Substitutions in a minibinder against a GRAM domain-containing protein

The target is a GRAM domain-containing protein from Nitrososphaeria: MDKTSSSSNKEKNVLFEDCSEDTLKSGILTLTNRKLAFEKTKGRIATLSKELLGEKIEFELKDIAQARSEGRIIKKLVIELNNSNNTYKFGVMNPGNWVKEIKLQIEDQNKGSS

The starting minibinder: DEKELKRLIRRMKKAIENAGSSPKDKAAKKFLKDVFFDLFIADPDEDDVEEKYRLLMRELRKLAKKFGSEYADAILNQ

Co-folded model of the target and the binder:
Amino acid sequence: MDKTSSSSNKEKNVLFEDCSEDTLKSGILTLTNRKLAFEKTKGRIATLSKELLGEKIEFELKDIAQARSEGRIIKKLVIELNNSNNTYKFGVMNPGNWVKEIKLQIEDQNKGSS
Amino acid sequence: DEKELKRLIRRMKKAIENAGSSPKDKAAKKFLKDVFFDLFIADPDEDDVEEKYRLLMRELRKLAKKFGSEYADAILNQ
Repeated sequence: MDKTSSSSNKEKNVLFEDCSEDTLKSGILTLTNRKLAFEKTKGRIATLSKELLGEKIEFELKDIAQARSEGRIIKKLVIELNNSNNTYKFGVMNPGNWVKEIKLQIEDQNKGSS
Repeated sequence: DEKELKRLIRRMKKAIENAGSSPKDKAAKKFLKDVFFDLFIADPDEDDVEEKYRLLMRELRKLAKKFGSEYADAILNQ
């Protein structure tokens, strides 16, 4: 009967914006209360055929070792992972804001699980 | 030069943050976001600072023609 009894952690978008990634180029970067996800999008360039295999890069928040803003003229969001030497760089308008929000979501998740 | 481009980028971001909520303001904000994306996010080539500067100046002139000089002046002159 009581349909709204669950106070479970619904995944919700915290930030999202059009972005770039060094290899996959244009896409959308989304931060939720559970993950950071890049999804390559169809460009508006000429004849973009839809791809059934849209490239995605997802990081669970627990797997992120560091988020920082780096760059000389144009700063990028840099993500380092706990269990990998790989570093991912995303072009976003305000990388500092992304760093701040990512850290807040990681802190919130750590209160609940570790 | 590099310092001037960095200054314009900072002012551009500030203008986007401070944009009003009227339909005209939303259109100007979108224009600025699209310019920033095209020049600095989709093609982040830092090796041609002068080209980026010239392209940005061209787009700011378009902004002034489309939406009046208010937004362009805030970025260019202060």

Every structure and binding outcome here is a prediction, with no experimental measurement behind it.

1. Q: What is the predicted binding consequence of I41Q, in binder helix 2? A: Decline. I41 rests against target C19, S20, G91 and V92. Glutamine adds hydrogen bonds to the target backbone at D18 and G91 but gives up packing on C19 and S20, suggesting that these strands prefer a nonpolar partner. The starting design remains the template, the best design so far, on which each step builds.

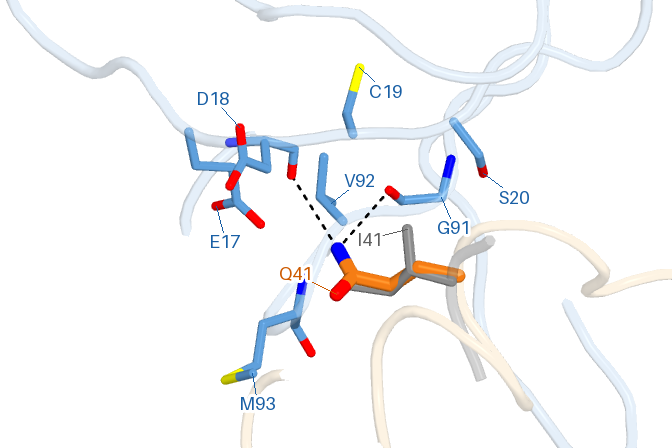
I41Q near target C19, S20, G91 and V92, with the old side chain gray, the new one orange and target residues blue. Each close-up shows one of several predicted models, with close polar atoms joined by dashes; the description keeps to bonds found in a majority of the models.

2. Q: What's the binding verdict on I9N, in helix 1? A: Indifferent: no real change is predicted. I9 only grazes target I73 and I74, and asparagine makes no lasting contact, so there is probably little to lose. The template keeps I9.

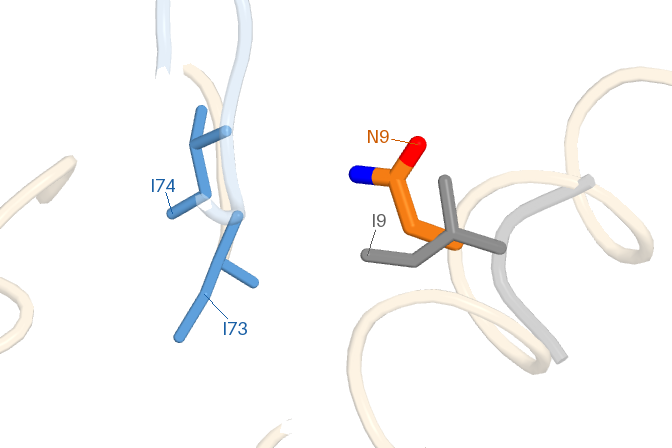
I9N beside target I73 and I74.

3. Q: Does E2L with K13Q, both in helix 1, favour or disfavour binding? A: It is predicted to disfavour binding. L2 still touches target I73 but cannot replace the salt bridge from E2 to target R72. Q13 keeps the hydrogen bond to the backbone of target M93 but stops packing against that residue. Binder E46 also loses its bridge to R72. Lost charge pairing may matter, though neither substitution is tested alone, and both are dropped.

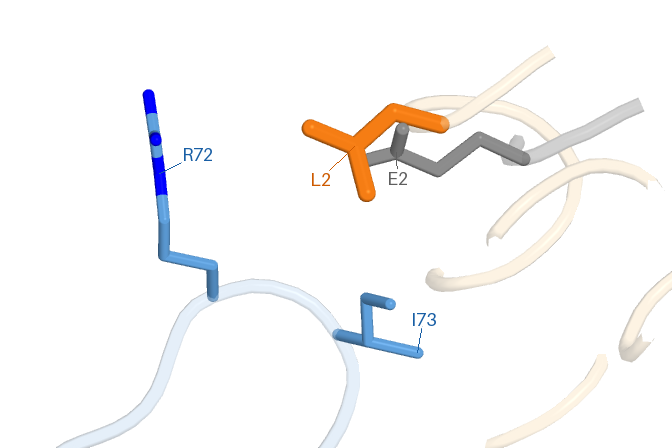
E2L beside target R72 and I73.

4. Q: What is the expected effect on binding of I16L in helix 1 with F36L in helix 2? A: Decline. Both original residues lie against target M93. L36 still does, but L16 loses steady contact, as does binder K33. The methionine seems to need a close fit as well as nonpolar neighbours. The template stands.

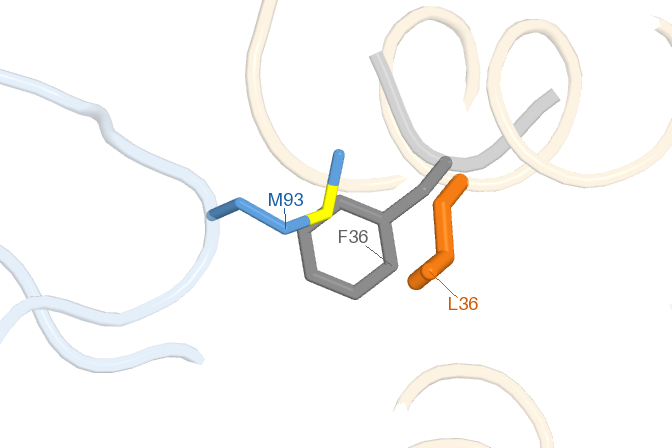
F36L beside target M93.

5. Q: What's the verdict on I9V, in helix 1? A: Indifferent: computed binding is about the same. Valine settles against target I74, which isoleucine only brushes, but the contact brings no evident gain and is not carried forward.

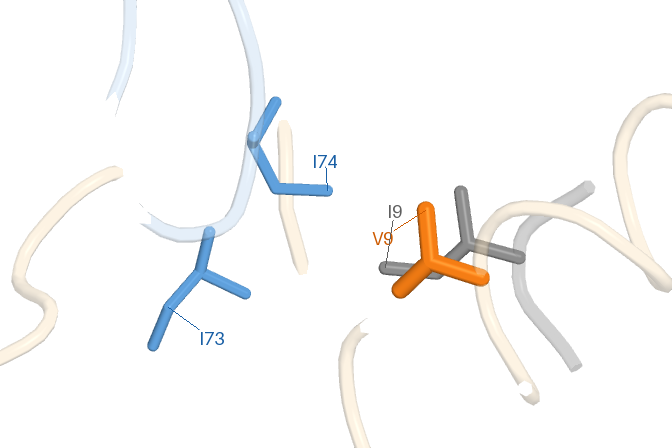
I9V beside target I73 and I74.

6. Q: Does E17T, in binder helix 1, favour or disfavour binding? A: It does neither, as modelled. Glutamate scarcely reaches target N94 in this template, and threonine finds no stable partner, so little changes at the interface. The binder keeps E17.

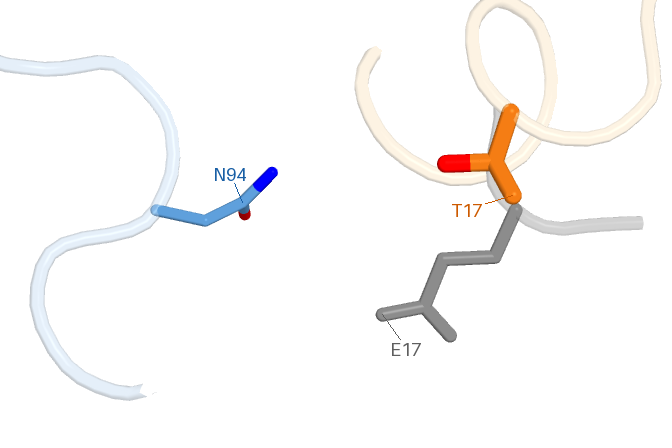
E17T beside target N94.

7. Q: Which word describes predicted binding after L5I in helix 1 with F37M in helix 2? A: Decline. Either residue at position 5 meets target I73. F37 covers target D18 and C19, whereas methionine leaves C19 and reaches target A46. A flat ring may suit this strand better, although L5I could share the blame. Neither is kept.

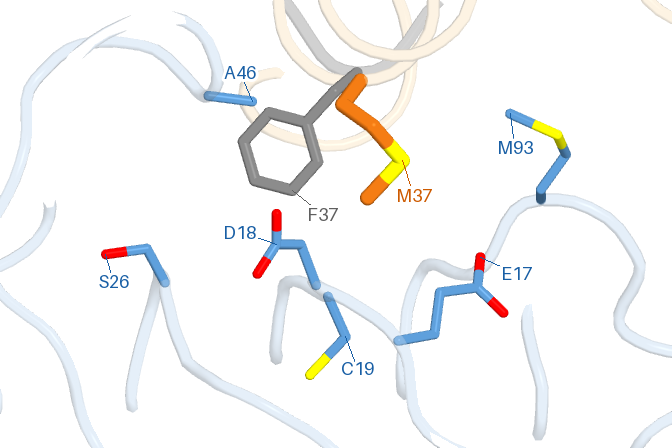
F37M near target D18, C19 and A46.

8. Q: What's the binding verdict on F40H in helix 2 with P44W in the following loop? A: Unfavourable: weaker binding is predicted. H40 retains contact with target I74 and adds target K76 and G91, while position 44 moves from K76 to I74. The binder shifts, gaining contacts with target R44 and A46, but its I41 loses packing on target C19 and G91 and a backbone hydrogen bond to target S20. Those losses plausibly outweigh the gains. The template stands.

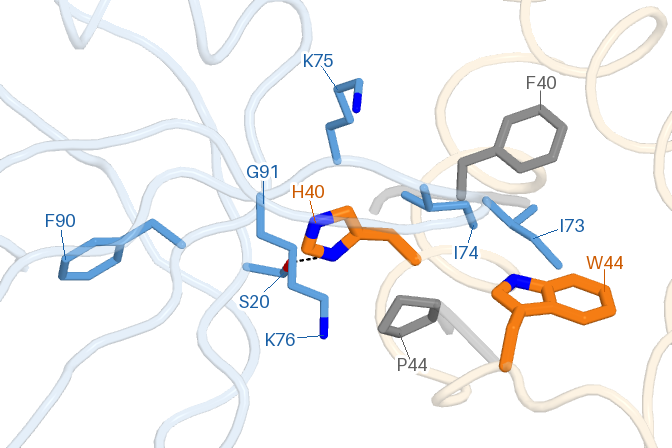
F40H and P44W near target I74, K76 and G91.

9. Q: Does E46D, in that same binder loop, favour or disfavour binding? A: It favours binding in the prediction. Like glutamate, aspartate forms a salt bridge with target R72 and hydrogen bonds to the backbone of target I73 and I74. It adds a backbone hydrogen bond to R72 and packs against both isoleucines. Being one carbon shorter, it probably draws the two loops closer. This variant becomes the template.

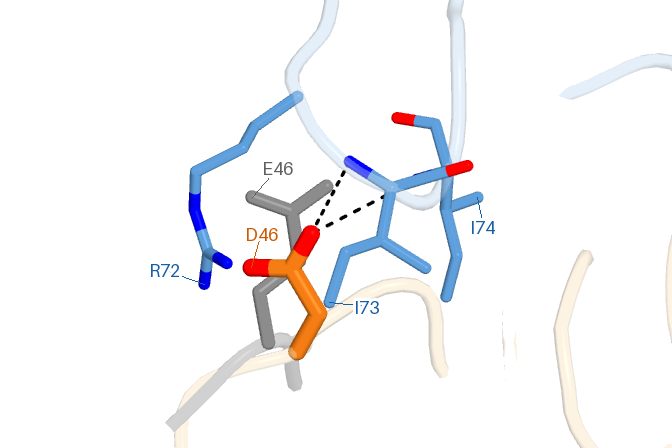
E46D beside target R72, I73 and I74.

10. Q: What is the computed binding consequence of K13R in helix 1 with P44G in the loop? A: Improvement. R13 preserves the hydrogen bond to the backbone of target M93 and now leans on target N94. G44 gives up most of proline's contact with target K76. Meanwhile binder K52 reaches target I74, and binder D46 loses its salt bridge to target R72. Arginine's reach or glycine's flexibility could be responsible, and both enter the template.

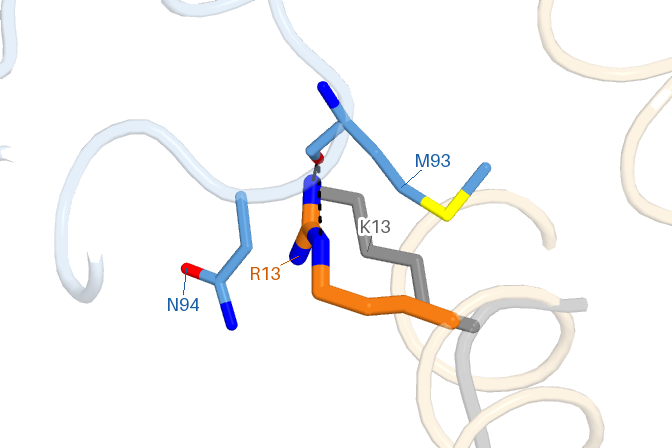
K13R beside target M93 and N94.

11. Q: What's the verdict on E2D with M12L, both in helix 1? A: Favourable: stronger binding is expected. D2 keeps the salt bridge to target R72 and the packing on target I73, while position 12 has no steady target contact before or after. Binder K52 loses touch with target I74. These contacts do not explain the gain. Both substitutions join the template.

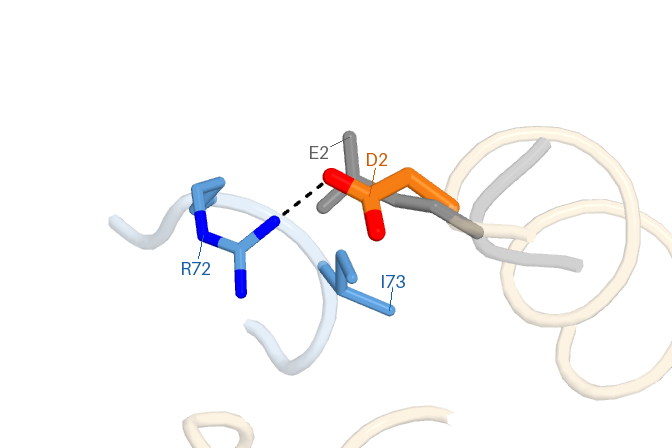
E2D beside target R72 and I73.

12. Q: Does K26L, in helix 2, favour or disfavour binding? A: Neither, by the prediction. Lysine and leucine both lack a lasting target contact, which probably explains why removing the charge matters so little. K26 stays.

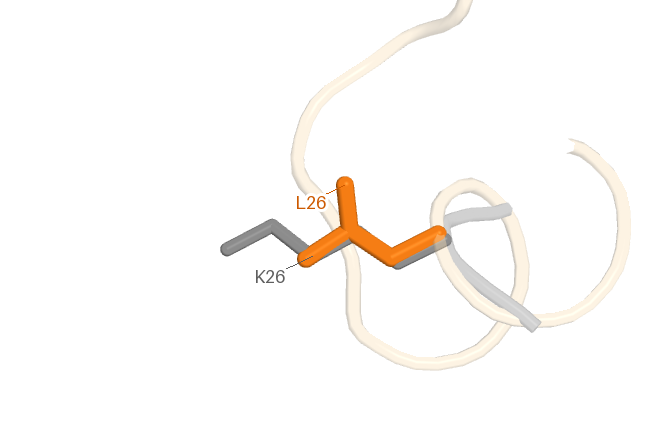
K26L, with no target residue close enough to be drawn.

13. Q: How would you sum up predicted binding after D2F in helix 1 with F36Y in helix 2? A: Decline, and a steep one. F2 lies against target R72 and I73 but forfeits the salt bridge. Y36 stays against target M93 and adds a hydrogen bond to its backbone. As in step 3, losing the acid at position 2 accompanies a setback, though accommodating tyrosine's hydroxyl could also carry a cost. Both are dropped.

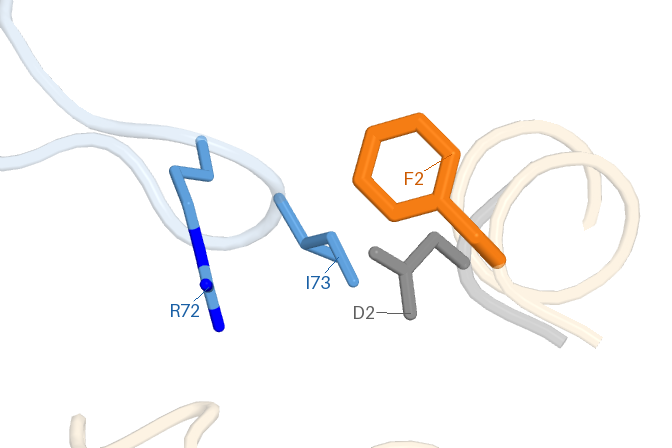
D2F beside target R72 and I73.

14. Q: What's the binding verdict on K30F, in helix 2? A: Indifferent: no real change is computed. Lysine has no regular target partner, and the ring merely skims target A46, probably burying too little surface to help. The template keeps K30.

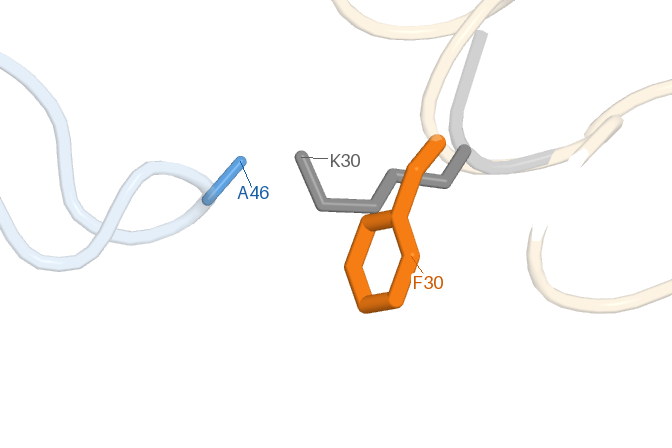
K30F beside target A46.

15. Q: Does R13V in helix 1 with D34W in helix 2 favour or disfavour binding? A: It is predicted to disfavour binding strongly. In the template, R13 engages target M93 and N94, and D34 forms a salt bridge with target R44. The variant cannot be placed reliably on the target, so its contacts are unknown. Valine lacks arginine's reach and hydrogen bond donors, and tryptophan is bulky and uncharged, so either could be at fault. Neither is kept.

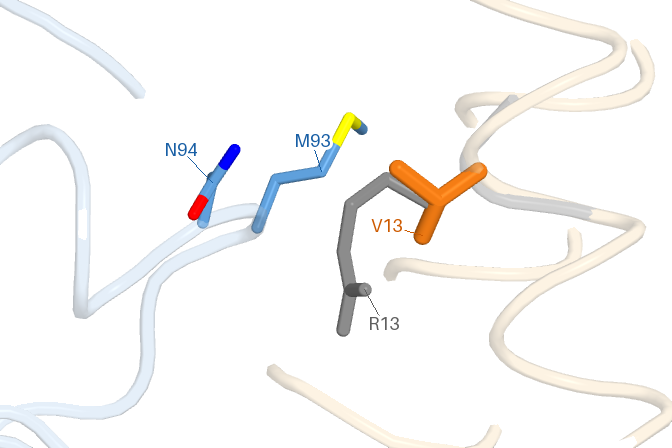
R13V laid onto the earlier design's pose, beside target M93 and N94.

16. Q: In brief, what is the expected binding consequence of L5E in helix 1 with F37L in helix 2? A: A large decline. L5 sits against target I73, and F37 spans target D18, C19 and R44. No trustworthy bound arrangement emerges for the variant. A charge beside I73 may be costly, as may losing the ring, which would agree with step 7. The template stands.

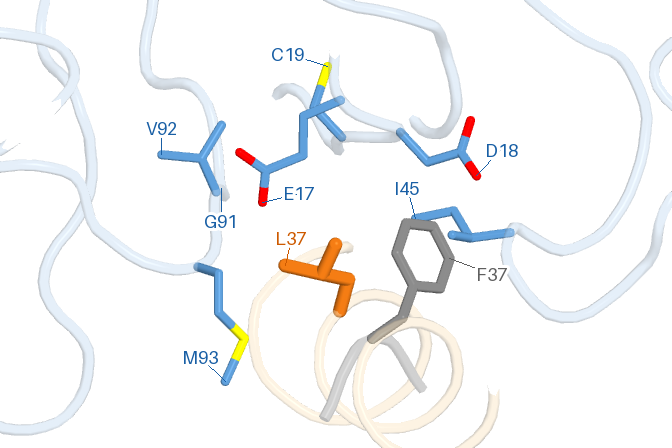
F37L near target D18, C19 and M93.

The best design comes from step 11, carries E2D, M12L, K13R, P44G and E46D, and is predicted to bind far better than the start: DDKELKRLIRRLRKAIENAGSSPKDKAAKKFLKDVFFDLFIADGDDDDVEEKYRLLMRELRKLAKKFGSEYADAILNQ

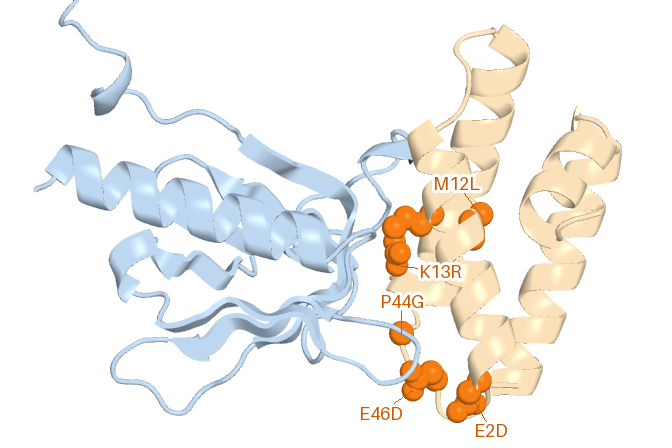
The final complex, with the target pale blue, the binder pale orange and side chains that differ from the start as orange spheres.

What, then, does this target want? At the target's R72–I74 loop, the predictions favour an acid at binder position 2, nonpolar packing from binder L5, F40 and V49, and a short aspartate at 46, the only gain traced to a single substitution. Around target M93 and N94, they favour a long hydrogen bond donor such as binder R13, alongside nonpolar I16 and F36. Over the target's strands, they favour binder F37's ring and a hydrophobic I41, while binder D34 and D38 pair with nearby target R44.

The predictions argue against glutamine at binder position 41. On the less certain evidence of paired substitutions, they also discourage removing the charges at 2, 13 and 34, placing an acid at 5, replacing the phenylalanines at 36, 37 and 40, or adding bulk at 44. The substitutions tried at 9, 17, 26 and 30 make little predicted difference.